# Antibody mutations against a Streptomyces mirabilis response regulator

The target was a response regulator transcription factor from Streptomyces mirabilis, possibly a single domain of it.

Target sequence: HTQLIMQSKILVVENDQDILDIITIILEDQGYKVIASIYSSIIEDISIIQPDLIMLDHVVMNGSGSDICKEIKANPVTNNIPVILLSTAVGLQQITEDACADGFIEKPFDIDYLGELITDHLHRLA

Starting antibody Fv, numbered sequentially along each chain: VH: QVQLQQSGPELEKPGASVKISCKASGYTFTNYFLNWVKQSHGKSLEWIGLIYTRSGKTSYNQKFRGKATLTVDKSSSTAYMDLLSLTSEDSAVYFCARLNVAHLTFDYWGSGTPVTVSS VL: DIELTQSPAIMSASPGEKVTMTCSASSSVKSIHWYQQKSGTSPKRWIYDTSNLASGVPGRFSGSGSGNSYSLTISSVEAEDDATYYCQQGKLSSPTFGSGTKVEIK

All structures and binding outcomes here were computational predictions, not experimental measurements.

## Heavy-chain F33Y + Y52R

This mutant added a hydroxyl in CDR-H1 and exchanged a ring for a positive charge in CDR-H2. The starting design lacked a reliable pose, so neither original residue had known partners. The mutant ranked worse, and its equally uncertain placement offered no explanation.

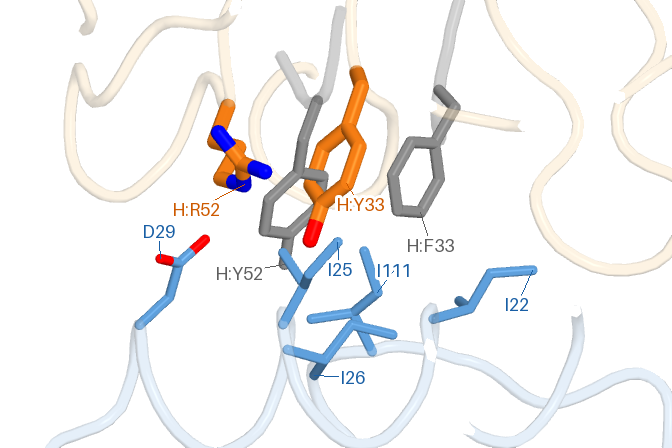
Heavy-chain F33Y + Y52R, with old side chains in gray, new ones in orange, and target I22, I25, I26, D29 and I111 in blue. These views use one predicted model apiece and draw its polar contacts as dashes; the text follows the consensus of the predictions, so the two can differ.

## Heavy-chain N31F + light-chain L92K

An aromatic ring entered CDR-H1 and a lysine entered CDR-L3, both at positions without assigned contacts. The pair underperformed the starting design in silico and again yielded no dependable pose.

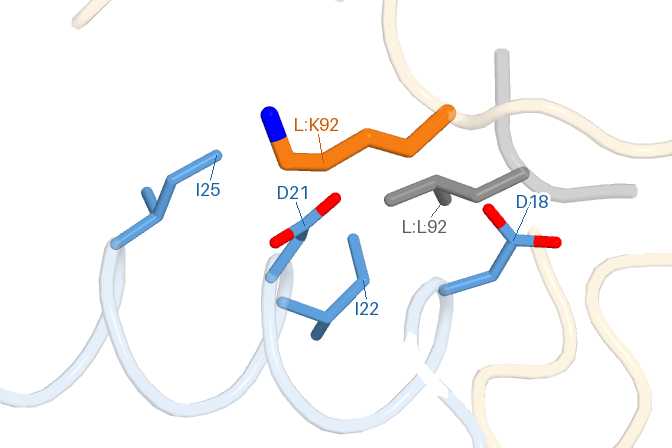
Light-chain L92K with target D18, D21, I22 and I25.

## Heavy-chain N31R + light-chain L92R

The same two residues both became arginine. The result was a predicted loss, with the complex still unresolved. Adding positive charge against this acidic target was apparently not enough.

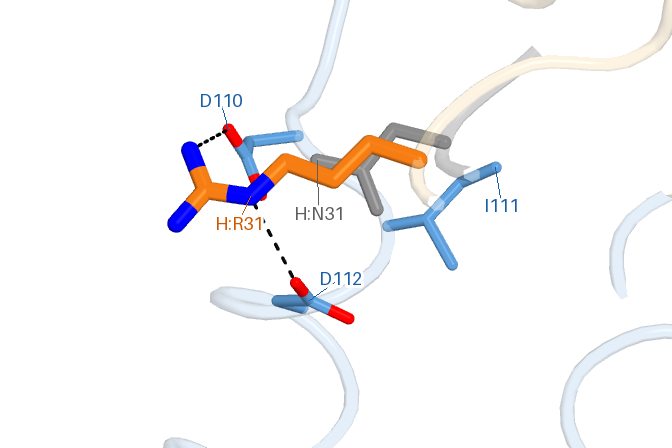
Heavy-chain N31R with target D110, I111 and D112.

## Heavy-chain N31S + Y52F

Still on the starting design, these mutations shortened a polar side chain and removed a tyrosine hydroxyl. The mutant ranked better and became the best design so far.

A confident pose emerged, in which heavy-chain S31 hydrogen-bonded to target D112 and heavy-chain F52 lay against target I25 and D29. A hydroxyl suits a carboxylate and a phenyl ring suits isoleucine, but the two contributions could not be separated.

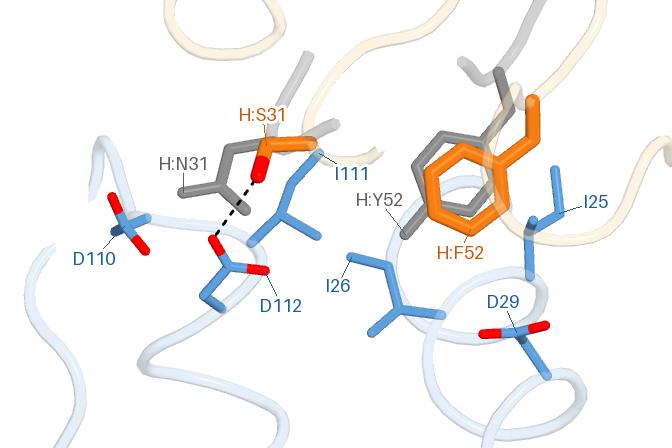
Heavy-chain N31S + Y52F with target I25, I26, D29, D110, I111 and D112.

## Heavy-chain S31G

Glycine removed the serine side chain that bonded to target D112. The predicted loss was large, and the model no longer placed the antibody reliably. The hydrogen bond probably helped anchor CDR-H1, although glycine may also have loosened the loop.

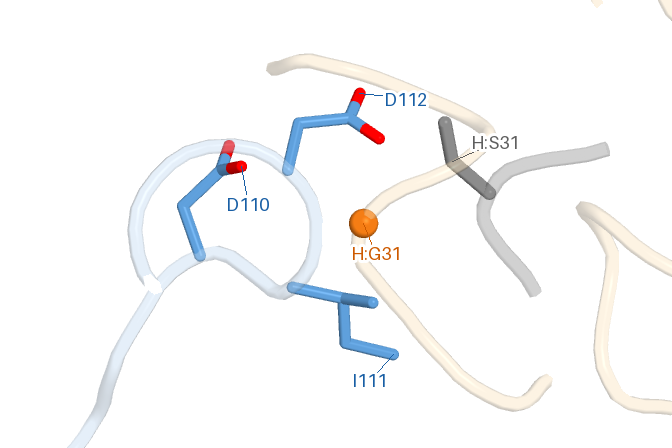
Heavy-chain S31G with target D110, I111 and D112.

## Light-chain G90R

This CDR-L3 glycine only grazed target D18. Arginine was expected to enhance affinity and was carried forward. It formed a salt bridge with target D16, suggesting that a long cationic side chain could reach an acid inaccessible to glycine.

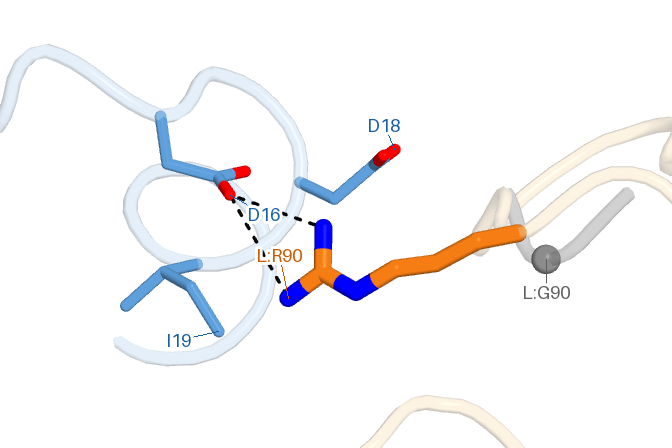
Light-chain G90R with target D16, D18 and I19.

## Heavy-chain V101I + light-chain S93K

Heavy-chain V101, in CDR-H3, rested on target I22 and I111, while light-chain S93 scarcely reached target D18. Together the mutations gave a predicted gain, and both were kept.

The longer isoleucine added target F109 to its hydrophobic partners, and the lysine formed a salt bridge with target D21. Elsewhere, heavy-chain K57 paired with target E28, while light-chain R90 lost its bridge to target D16. Fuller packing, charge pairing or both could have accounted for the gain.

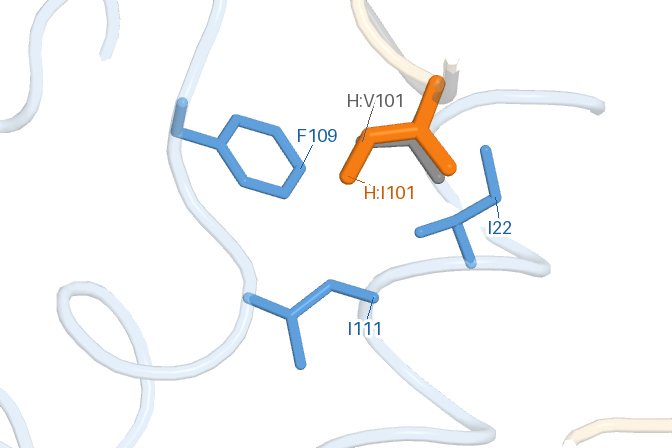
Heavy-chain V101I with target I22, F109 and I111.

## Light-chain K91L

Leucine replaced a lysine that made only marginal contact with target D18. The mutant ranked worse than the best design so far.

It nevertheless gained a backbone hydrogen bond to D18, and packing of heavy-chain K57 on target I25 and light-chain L92 on target D21. These contacts did not explain the loss; removing positive charge near an acidic patch may have contributed.

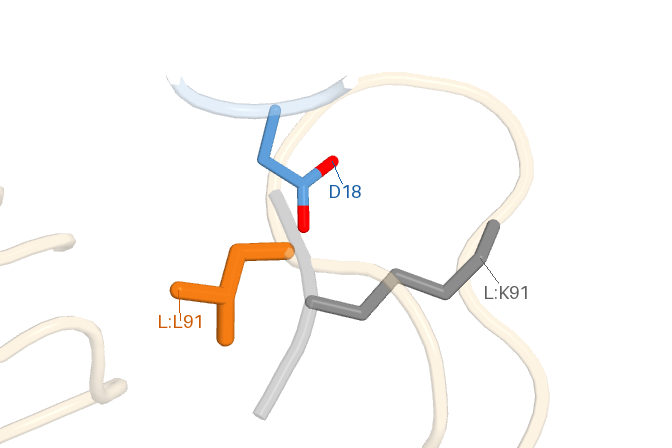
Light-chain K91L with target D18.

## Heavy-chain L104K + light-chain L92F

Both leucines touched target D18, and light-chain L92 also bonded to it through the backbone and packed against target I22. Predicted affinity was essentially unchanged, and the mutant was set aside.

The lysine added a salt bridge to D18, while the phenylalanine kept the leucine's contacts and extended to target D21 and I25. The cost of desolvating charged groups may have offset these additions, or the mutations may have cancelled each other.

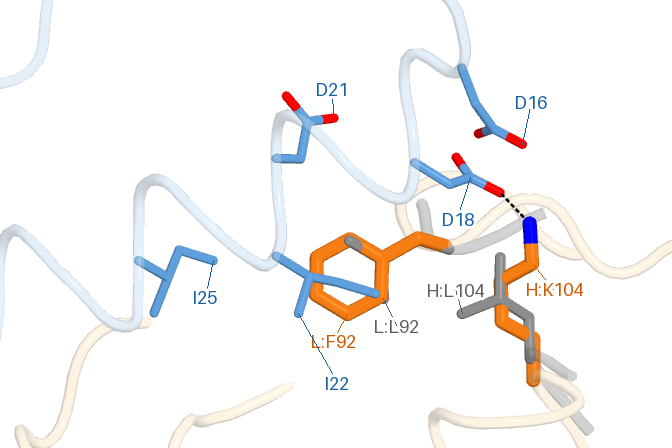
Heavy-chain L104K + light-chain L92F with target D16, D18, D21, I22 and I25.

## Light-chain L92V + K93Y

Valine shortened the leucine beside target D18 and I22, and tyrosine replaced the lysine paired with target D21. This mutant underperformed by a wide margin in silico.

Valine retained the leucine's partners, whereas tyrosine lay on target D21 and I25 without a salt bridge. Among other shifts, light-chain R90 replaced light-chain K30 in bridging to target D16, and heavy-chain S55 left target D29. The lost charge was a plausible cause, but valine's smaller, branched shape could also have mattered.

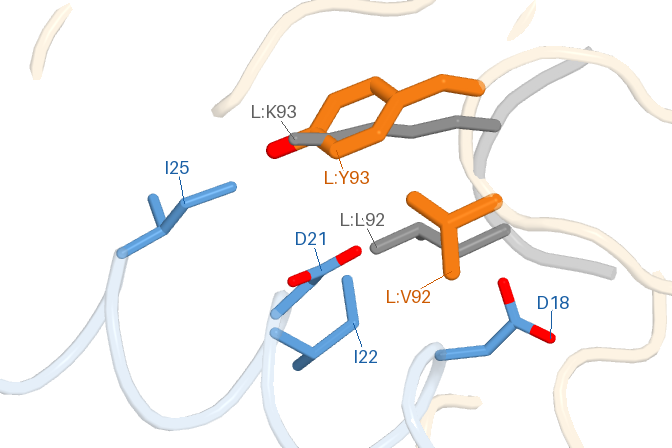
Light-chain L92V + K93Y with target D18, D21, I22 and I25.

## Heavy-chain S55I

This CDR-H2 serine sat against target D29. Isoleucine was expected to reduce affinity. It still touched D29, but heavy-chain F52 and R54 no longer did, suggesting that its bulk held the loop away from the target.

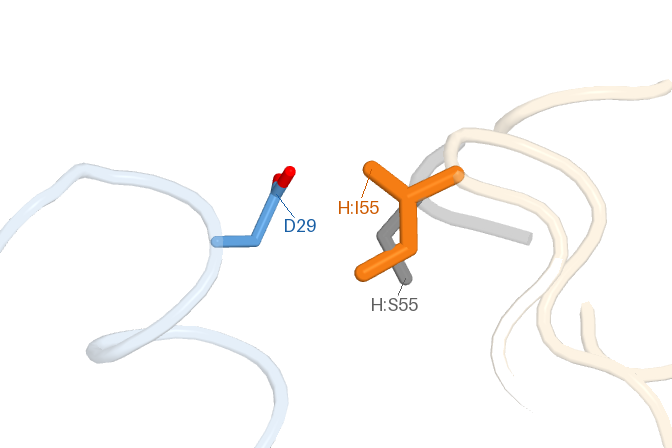
Heavy-chain S55I with target D29.

## Heavy-chain A102V

Valine enlarged a CDR-H3 alanine that rested on target P108. A predicted loss followed. The proline contact survived, but heavy-chain S31 lost its bond to target D112, heavy-chain F33 left target I111, and heavy-chain I101 left target F109. The extra methyl groups probably wedged this side of the interface apart.

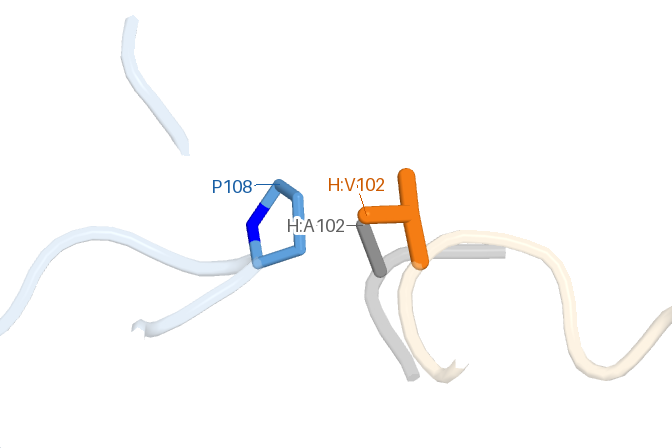
Heavy-chain A102V with target P108.

## Heavy-chain F33I

The phenylalanine spanned target I25 and I111. With isoleucine in its place, the design ranked far worse and had no trustworthy pose. Hydrophobicity alone seemed insufficient, perhaps because a branched side chain could not match the ring's reach and flat face.

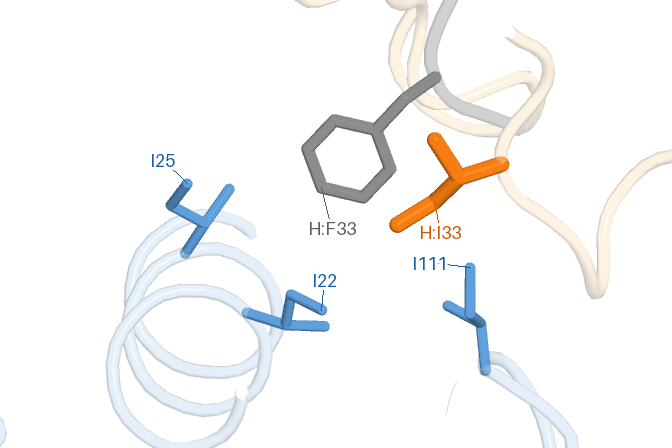
Heavy-chain F33I with target I22, I25 and I111.

## Light-chain L92H

Histidine replaced the leucine that packed against target D18 and I22 and made a backbone bond to D18. The mutation was expected to reduce affinity sharply, and a confident pose disappeared. A polar ring probably suited I22 poorly, consistent with phenylalanine having been tolerated here in a double mutant.

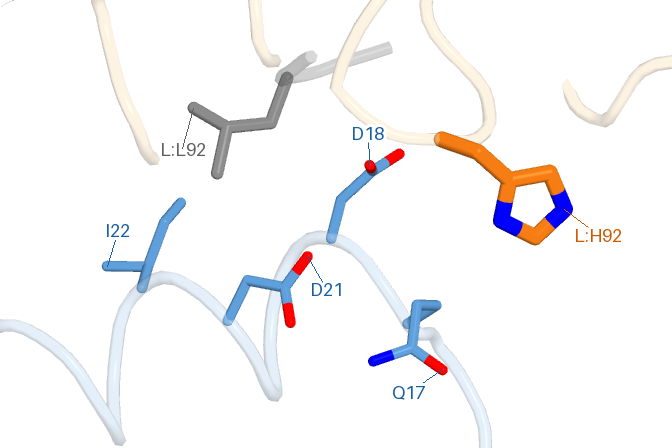
Light-chain L92H, laid onto the earlier design's pose, with target Q17, D18, D21 and I22.

## Heavy-chain S55G

The serine against target D29 was reduced to glycine. The mutant outperformed the best design so far in silico and replaced it.

The glycine backbone hydrogen-bonded to D29. Heavy-chain F52 now reached target I26, heavy-chain K57 packed against target I25, and light-chain K30 gained a salt bridge to target D18. Removing the side chain likely let CDR-H2 settle closer, the reverse of isoleucine's apparent effect.

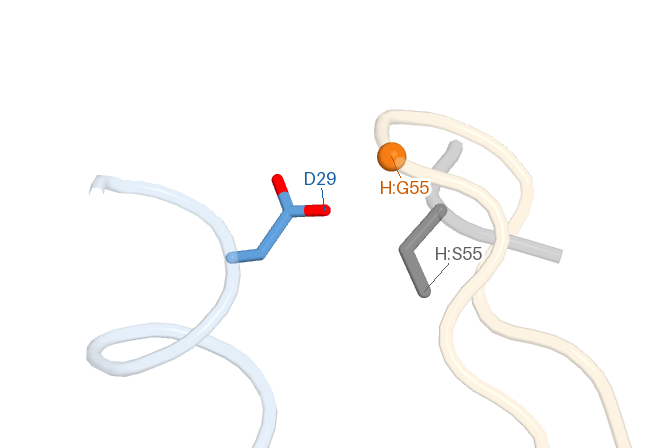
Heavy-chain S55G with target D29.

## Heavy-chain F52H + R54N

Heavy-chain F52 covered target I25, I26, D29 and I111, while heavy-chain R54 touched target D29 and formed a salt bridge with target D112. The mutant ranked about level with the best design so far and was not adopted.

Histidine retained only D29, and asparagine barely reached that residue. Heavy-chain L50 picked up target I25, perhaps compensating in part, but the contacts did not explain why so much could be shed without a predicted loss.

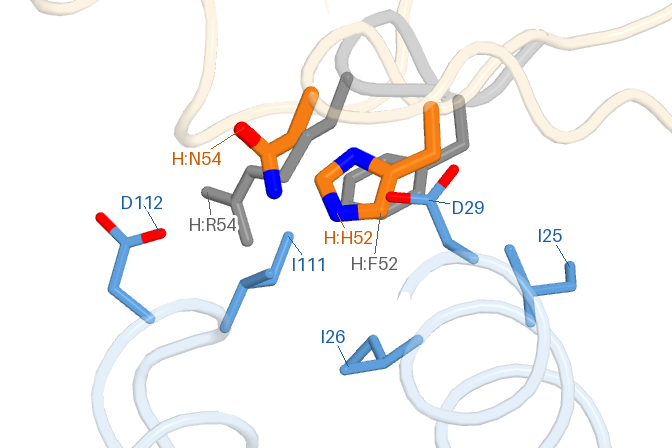
Heavy-chain F52H + R54N with target I25, I26, D29, I111 and D112.

## Heavy-chain F52W

Tryptophan enlarged the ring that lay across target I25, I26, D29 and I111. There was no clear predicted gain or loss, so phenylalanine stayed.

Tryptophan hydrogen-bonded to D29 but gave up I26. The bond from heavy-chain G55 to D29 and the bridge from light-chain K30 to target D18 also vanished, suggesting an even trade.

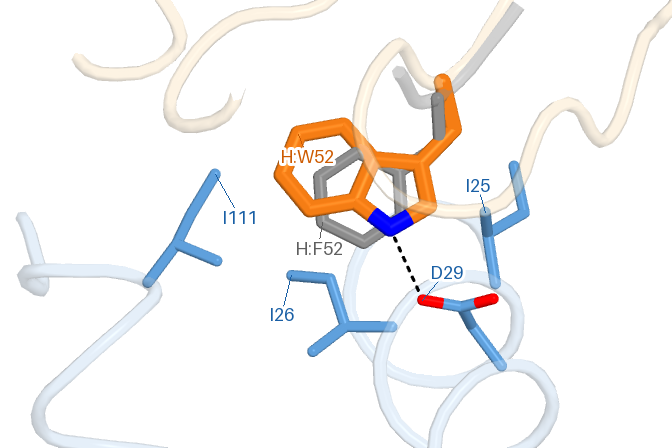
Heavy-chain F52W with target I25, I26, D29 and I111.

## The final design

The best design overall combined heavy-chain N31S + Y52F + S55G + V101I with light-chain G90R + S93K. It ranked far better than the start and had a confidently predicted interface.

Final sequence: VH: QVQLQQSGPELEKPGASVKISCKASGYTFTSYFLNWVKQSHGKSLEWIGLIFTRGGKTSYNQKFRGKATLTVDKSSSTAYMDLLSLTSEDSAVYFCARLNIAHLTFDYWGSGTPVTVSS VL: DIELTQSPAIMSASPGEKVTMTCSASSSVKSIHWYQQKSGTSPKRWIYDTSNLASGVPGRFSGSGSGNSYSLTISSVEAEDDATYYCQQRKLKSPTFGSGTKVEIK

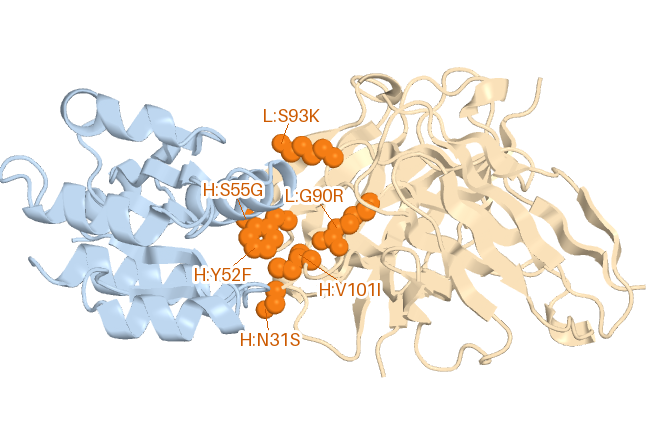
The final complex, with the target pale blue, the antibody pale orange, and side chains differing from the start as orange spheres.

## What the predictions favored

The target offered a hydrophobic patch of I22, I25, I26, F109 and I111, bordered by acids. The predictions favored covering it with phenylalanine at heavy-chain 33, isoleucine at heavy-chain 101 and leucine at light-chain 92. Heavy-chain 52 accepted phenylalanine or tryptophan, and histidine in a double mutant.

Close approaches called for small residues: serine at heavy-chain 31 to bond with target D112, glycine at heavy-chain 55 beside target D29, and alanine at heavy-chain 102 against target P108.

Positive side chains suited the rim. In the final model, heavy-chain R54 paired with target D112, heavy-chain K57 with target E28, and light-chain K30 with target D16 and D18. Light-chain R90 and K93 arrived with predicted gains, though neither kept its salt bridge.

The predictions argued against bulk at heavy-chain 55 or 102, glycine at heavy-chain 31, isoleucine at heavy-chain 33, histidine at light-chain 92 and leucine at light-chain 91. Extra contacts or charges did not by themselves ensure a predicted gain.